The starting design is a 116-residue nanobody that sits against the toxin ParE1/3/4 from Burkholderiales, covering a strand near the target's N terminus and reaching the neighbouring helices with CDR3.

Target sequence: MAKKPILQRAKALEDIDESLGYYLQNASPRIAHAFIDALEKAYAHIGKHPLSGSLRYAYELNMPDLRTWPLKRFPHLIFYIETAEHIEIWRVLHQQRDIPSWMHSTT

Starting nanobody sequence: EVQLVESGGGQVETGGSLRLSCQASGSISSFNNVAWFRQRPGKEREFVATINIKDGSTTYGSSVKGRFTISRDNAKSTVYLQMNSLKPEDTAVYYCYANSIIRISWGQGTQVTVSS

The two are predicted to dock like this:
């Protein structure tokens, strides 16, 4: 089964950098590496099974194709959209901290 | 840290060919994907093609499939876009893009102009 290439938008990278910086500052390099490993596994899954992500936020954000996939062992959701050619990672947001803030800024 | 520099753009007649190069200042093996995007006058940036650096698999936008070929030379840290059967609609600034989990890079772009 062919998997779709994963491409990232700049805002998703900013989200990832923010989380990595947090873990390096407040936990350890080992936890930061685990976060990267979790992202790699999640991206691999999304590339193989793009339709498996939840549409939970699609209606609320008025983005009908927006899907989410949870990050194992971390409280983050990966927000992505599948195109015909590839998958775009839009955001990587902490569920309790970032999603409520993002929802308020888009209303 | 890794810079991408595009080259090979220029002016060419309809039906002609050009080869674009995207050279990385470091190893492209640290990226997962390298892609070409283009921005036509007055339009949003659009996807052209991508290559997975590790396994060499490729994906093309529908408007270029069959005419363009993306390839890589990991030893030279370079990705190519061979553009054949060029049309005026291919006139655009072509941008190289590369990503991994923790990094994305964009080149500054190279102009391709296809004349009638």
């Amino acid at each position: 089964m062919a998997k779709k290439p994963i491409l990232q938008r700049a805002k998703a990278l900013e989200d990832i950098d923010e989380s990595l910086g947090y873990y390096l500052q407040n936990a350890s390099p080992r936890i930061a590496h685990a976060f990267i490993d979790a992202l790699e596994k999640a991206y691999a899954h999304i590339g193989k099974h793009p339709l498996s992500g939840s549409l939970r936020y699609a209606y609320e954000l008025n983005m009908p194709d927006l899907r989410t996939w949870p990050l194992k062992r971390f409280p983050h959701l990966i927000f992505y959209i599948e195109t015909a050619e590839h998958i775009e990672i839009w955001r990587v947001l902490h569920q309790q901290r970032d999603i409520p803030s993002w929802m308020h800024s888009t209303t | 840290e890794v810079q991408l520099v595009e080259s090979g753009g220029g002016q060419v007649e309809t039906g002609g060919s050009l080869r674009l190069s995207c050279q990385a200042s470091g190893s492209i093996s640290s990226f997962n994907n390298v892609a070409w995007f283009r921005q036509r006058p007055g339009k949003e940036r659009e996807f052209v093609a991508t290559i997975n650096i590790k396994d060499g698999s490729t994906t093309y936008g529908s408007s270029v499939k069959g005419r363009f070929t993306i390839s890589r030379d990991n030893a030279k840290s370079t990705v190519y876009l061979q553009m054949n059967s060029l049309k005026p609609e291919d006139t655009a600034v072509y941008y190289c893009y590369a990503n991994s989990i923790i990094r994305i890079s964009w080149g500054q772009g190279t102009q391709v102009t296809v004349s009638s």

Every structure and binding outcome here comes from a computed prediction, not from measurement. Numbering is sequential along each chain and follows no antibody scheme.

Target L7, on the strand, is surrounded by binder residues N33, F37, F47, Y97 and N99. Binder N33 and N99 hydrogen-bond to the backbone of target I6, while Y97, S100 and I101 hydrogen-bond to target Q8. The CDR3 isoleucines I101, I102 and I104 rest against the helices, and binder F47, T50 and T59 meet target loops.

Trial 1 makes the substitution S100R in CDR3, where the serine hydrogen-bonds through its backbone to target Q8. If S100R is made, the nanobody is predicted to bind far worse, and the starting design remains the baseline. The variant cannot be placed reliably on the target. Because the original contact uses the main chain, a larger side chain may act indirectly, by disturbing the shape of the loop.

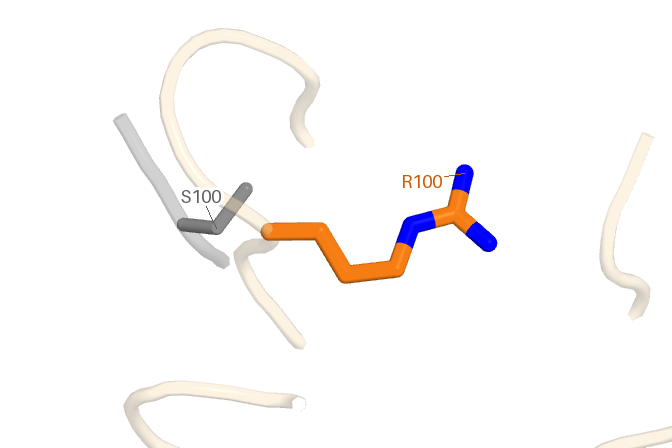
S100R overlaid on the baseline pose, with the old side chain gray and the new one orange; target residues, blue in close-ups, are too distant to appear here. Dashes in these pictures mark polar contacts in a single prediction; some don't hold up in repeat predictions, and the text doesn't count them.

Trial 2 gives the same serine an extra methyl group through S100T. The S100T variant probably binds less strongly, by prediction, and is dropped. Its placement is also uncertain, although the penalty is smaller than with arginine. Even a modest branch next to the main chain may hinder the conformation that reaches target Q8.

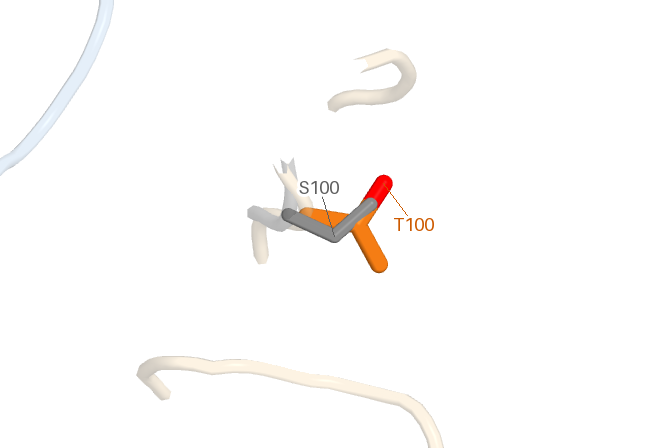
S100T, with no target residue near enough to be drawn.

Trial 3 introduces N33Y in CDR1, where the asparagine bonds to the backbone of target I6 and touches L7. With N33Y, the binder is expected to bind far more tightly, and this variant becomes the baseline. The tyrosine gives up the hydrogen bond but lies along target P5, I6 and L7, and binder T59 gains contact with P5. A broad ring covering this nonpolar stretch plausibly outweighs the lost polar bond.

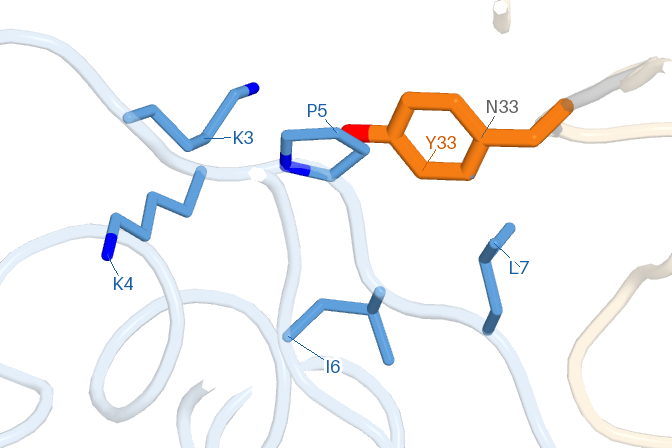
N33Y beside target K3, K4, P5, I6 and L7.

Trial 4 tests Y97W in CDR3, replacing a tyrosine that leans on target L7 and hydrogen-bonds to the backbone of Q8. The modelled interaction between the target and the Y97W variant suffers greatly, so the tyrosine stays. No dependable arrangement emerges. Tryptophan is still aromatic, but it lacks the hydroxyl, and its wider ring may not fit beside L7.

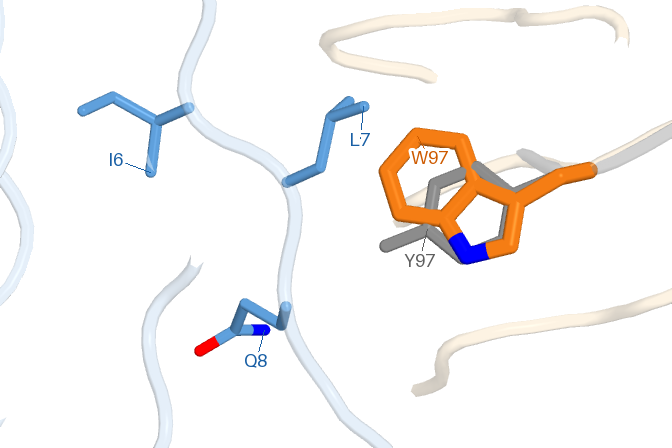
Y97W overlaid on the baseline pose, with target I6, L7 and Q8.

Trial 5 shortens a CDR3 side chain with I101V. The isoleucine contacts target L39, E40 and Y43, and its backbone bonds to Q8. Once I101V is introduced, predicted binding becomes neither appreciably tighter nor weaker, and the baseline is kept. Valine preserves all these contacts, suggesting that a branched aliphatic group suffices and the extra carbon adds little.

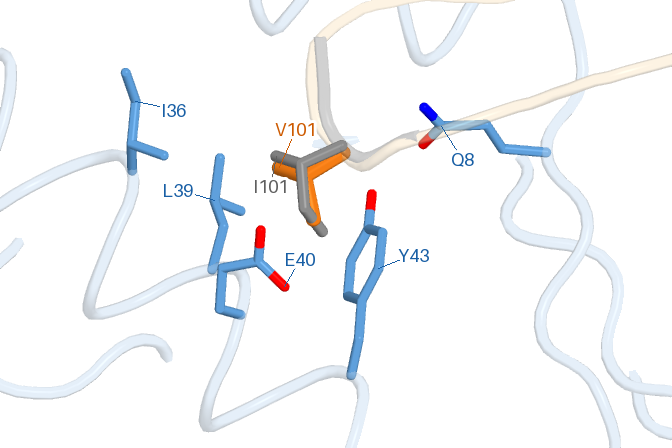
I101V among target Q8, I36, L39, E40 and Y43.

Trial 6 places N99F in CDR3, where the asparagine hydrogen-bonds to the backbone of target I6 and adjoins L7. If this substitution is made, the nanobody is predicted to bind far worse, and it is not retained. The new contacts cannot be assigned with confidence. Phenylalanine has no polar group to offer the strand, and that bond may matter more here than at binder position 33, despite the similar starting contacts.

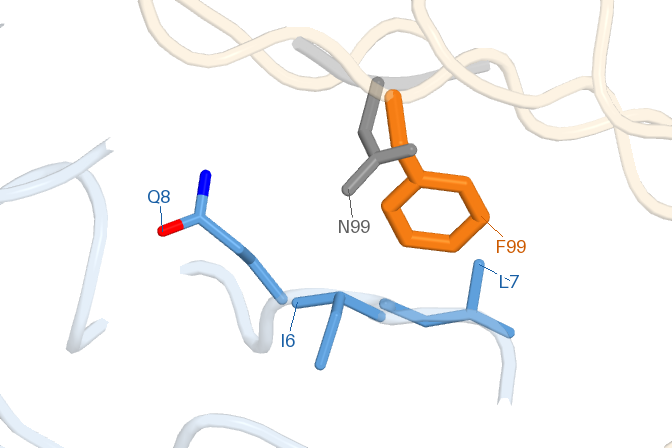
N99F overlaid on the baseline pose, with target I6, L7 and Q8.

Trial 7 applies T50S to a CDR2 threonine that rests on target P5. The T50S variant probably binds much less strongly, as computed, and the baseline stands. Its position on the target is unresolved. Serine keeps the hydroxyl but loses the methyl group, which may supply the nonpolar contact with the proline ring.

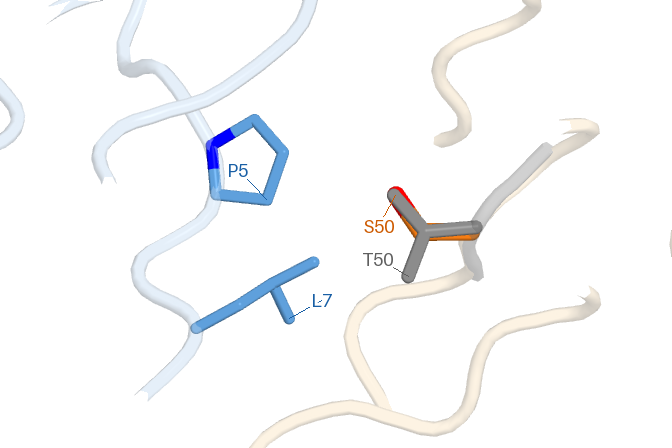
T50S near target P5 and L7.

Trial 8 makes I104K in CDR3, at an isoleucine lying against target A10 and L13. With I104K, the binder is expected to bind far less tightly, so the isoleucine is retained. No trustworthy geometry is obtained. A long, charged lysine is probably a poor replacement for a compact hydrocarbon fitted to this nonpolar patch of helix.

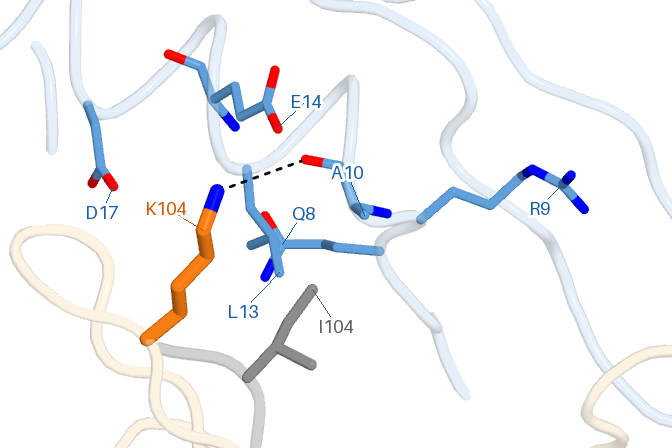
I104K with target Q8, R9, A10, L13, E14 and D17.

Trial 9 offers target A10 and L13 an aromatic ring in place of the same isoleucine, through I104F. The predicted interaction with this variant suffers heavily, and the baseline is unchanged. Again the complex is poorly defined. Taken with lysine, this suggests that the site depends on the size and shape of isoleucine, and that hydrophobicity alone is insufficient.

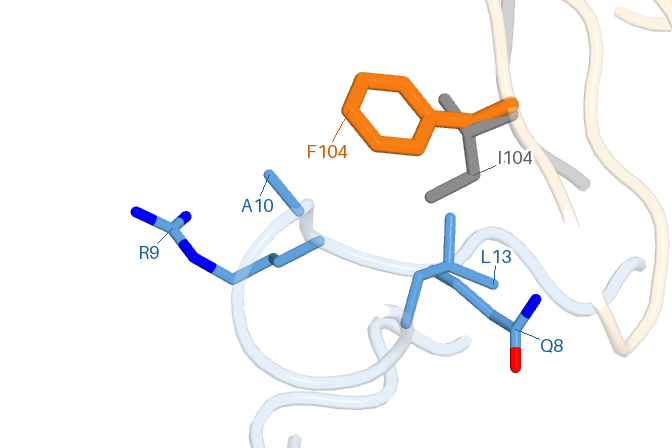
I104F with target Q8, R9, A10 and L13.

Trial 10 uses N99S to put a shorter polar residue where asparagine meets target I6 and L7. Once N99S is introduced, the nanobody becomes a far weaker binder in the prediction, and the substitution is discarded. Serine only grazes target I6, L7 and Q8, without the hydrogen bond, and binder I104 loses contact with target L13. The side chain is probably too short to reach the strand's backbone.

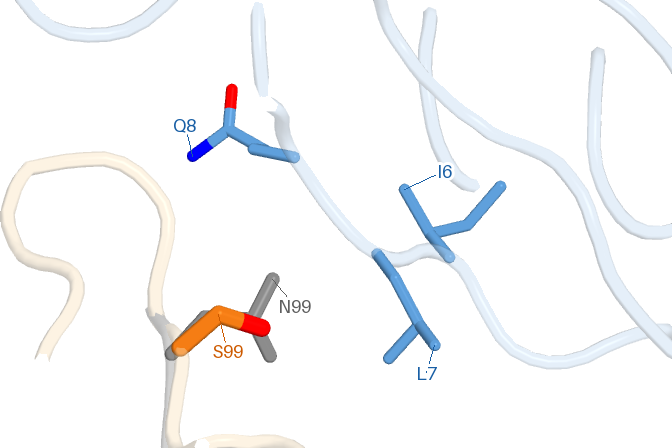
N99S beside target I6, L7 and Q8.

Trial 11 exchanges that asparagine, the partner of the target I6 backbone, for a large ring with N99W. If N99W is made, computed binding is far worse, and N99 is kept. The variant finds no well-supported placement. Phenylalanine, serine and tryptophan all fare badly, which points to a need for both the reach and the hydrogen bonding of the asparagine amide.

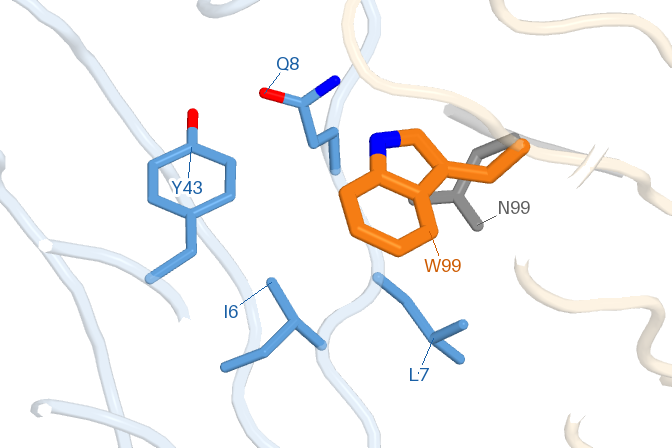
N99W overlaid on the baseline pose, with target I6, L7, Q8 and Y43.

Trial 12 tests I102M at the CDR3 isoleucine that touches target I36. The I102M variant is predicted to bind much less strongly and is set aside. Methionine still reaches I36, but the nanobody shifts on the target and binder N99 loses contact with target L7. The longer, unbranched chain may preserve its local contact at the expense of the overall fit.

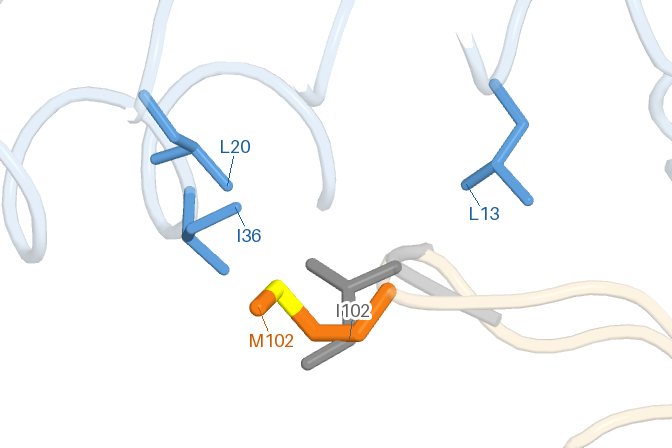
I102M near target L13, L20 and I36.

Trial 13 introduces N52D in CDR2, where the asparagine makes only glancing contact with target K3. With N52D, the binder is expected to bind more tightly, and the baseline now carries both N33Y and N52D. The aspartate forms a salt bridge with K3, although binder N99 no longer touches target L7. Adding a complementary charge with almost no change in size is the likely benefit.

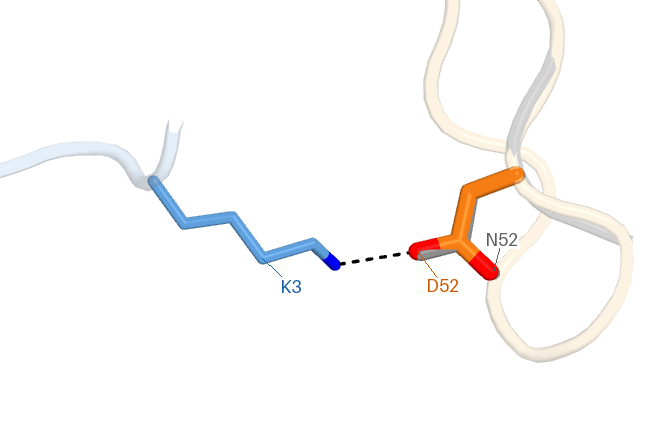
N52D beside target K3.

Trial 14 makes I101K, replacing the isoleucine that sits against target L39, E40 and Y43 and bonds through its backbone to Q8. The modelled interaction between the target and this variant suffers severely, and the baseline holds. No reliable contacts can be read. Although E40 is acidic, the site appears to need nonpolar packing more than an opposite charge.

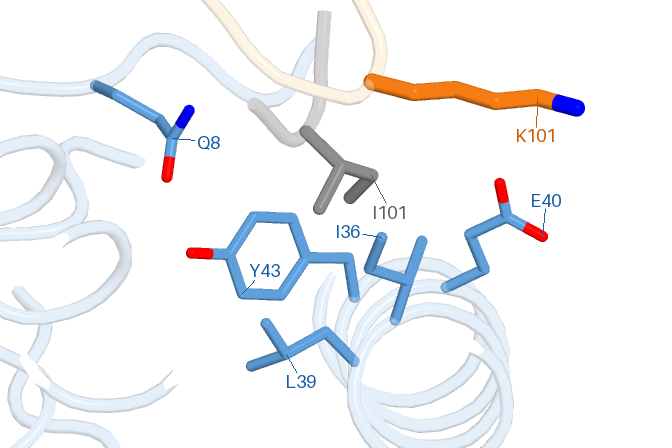
I101K overlaid on the baseline pose, with target Q8, I36, L39, E40 and Y43.

Trial 15 repeats I101V at that helix-facing isoleucine, now with D52 present. Once I101V is introduced, the nanobody is predicted to bind about as tightly as the baseline, which keeps I101. Valine again holds the bond to target Q8 and the contacts with L39, E40 and Y43, consistent with either branched hydrocarbon suiting the site.

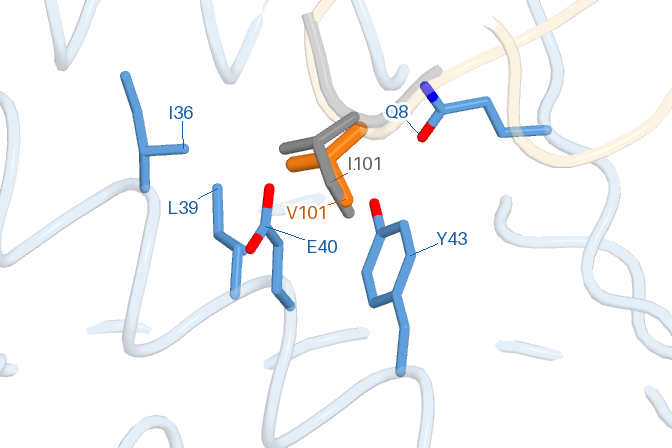
I101V in the D52 background, with target Q8, I36, L39, E40 and Y43.

Trial 16 applies S57D to a CDR2 serine that scarcely reaches target K3. If S57D is made, the nanobody is predicted to bind about equally well, and the substitution is not carried forward. The aspartate does form a salt bridge with K3, so the contacts alone do not explain the result. The lysine is already paired with binder D52, and further negative charge may add little.

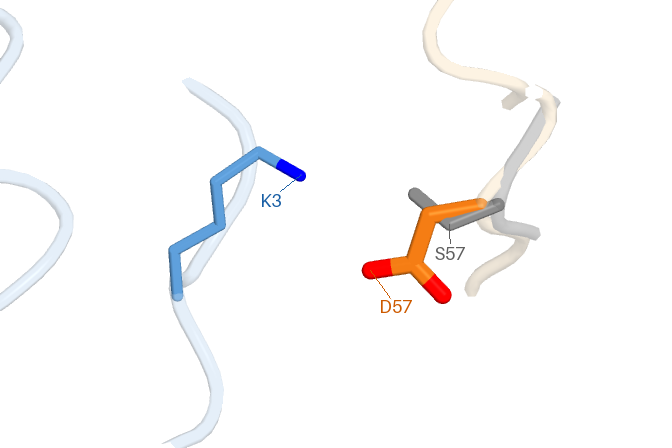
S57D beside target K3.

Trial 17 tests D52P at the aspartate that pairs with target K3. The D52P variant probably binds far less strongly, according to the prediction, and D52 stays. Its binding geometry is undetermined. Proline cannot form the salt bridge and also restricts the backbone of CDR2, and either effect could contribute.

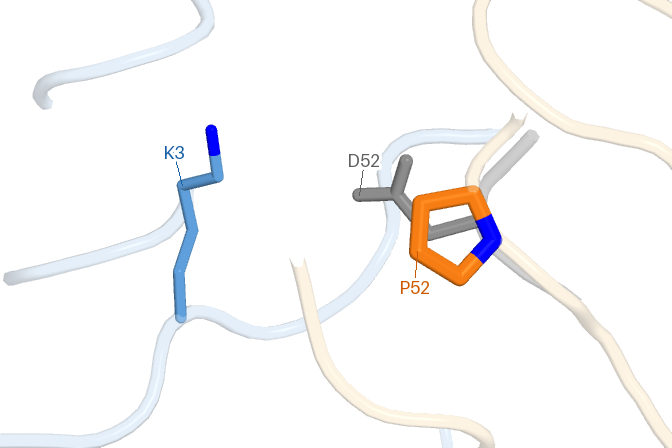
D52P beside target K3.

Trial 18 makes Y33I, replacing the CDR1 ring that spans target P5, I6 and L7. With Y33I, the binder is expected to bind less tightly, so the tyrosine remains. Isoleucine touches P5 and L7 but not I6, and binder F47 loses its contact with L7. The smaller side chain apparently covers this stretch less completely than the ring does.

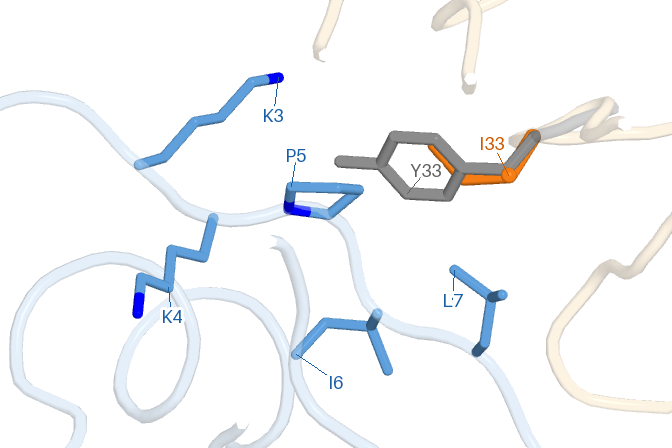
Y33I beside target K3, K4, P5, I6 and L7.

The best design overall is that of trial 13, carrying N33Y and N52D. It is predicted to bind far better than the starting design, and its interface is modelled with confidence.

Final nanobody sequence: EVQLVESGGGQVETGGSLRLSCQASGSISSFNYVAWFRQRPGKEREFVATIDIKDGSTTYGSSVKGRFTISRDNAKSTVYLQMNSLKPEDTAVYYCYANSIIRISWGQGTQVTVSS

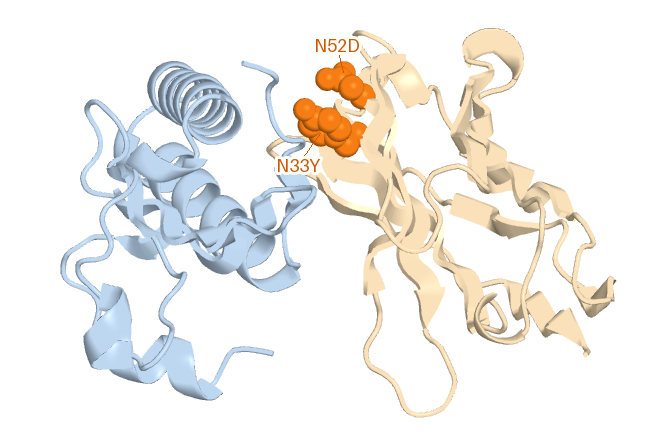
The final complex, with the target pale blue, the binder pale orange and the side chains changed by N33Y and N52D as orange spheres.

For this target, the predictions favor a binder that covers the nonpolar stretch from P5 to L7 while hydrogen-bonding to the strand. On the binder, this means tyrosine at 33 for broad coverage, threonine at 50 against target P5, and Y97 and N99 for bonds to the backbone of target Q8 and I6. Framework F37 and F47 also enclose target L7, though neither is varied. Target K3 favors aspartate at binder position 52. Binder D55 also pairs with that lysine in the final design, and another acid at 57 brings no clear gain.

Against the helices, the predictions favor branched aliphatic side chains on the binder: isoleucine or valine at 101, and isoleucine at 102 and 104, with a small serine at 100 in the same loop. They disfavor lysine at 101 or 104, larger or longer replacements at 97, 100, 102 and 104, serine at 50, proline at 52, and either a ring or serine in place of N99.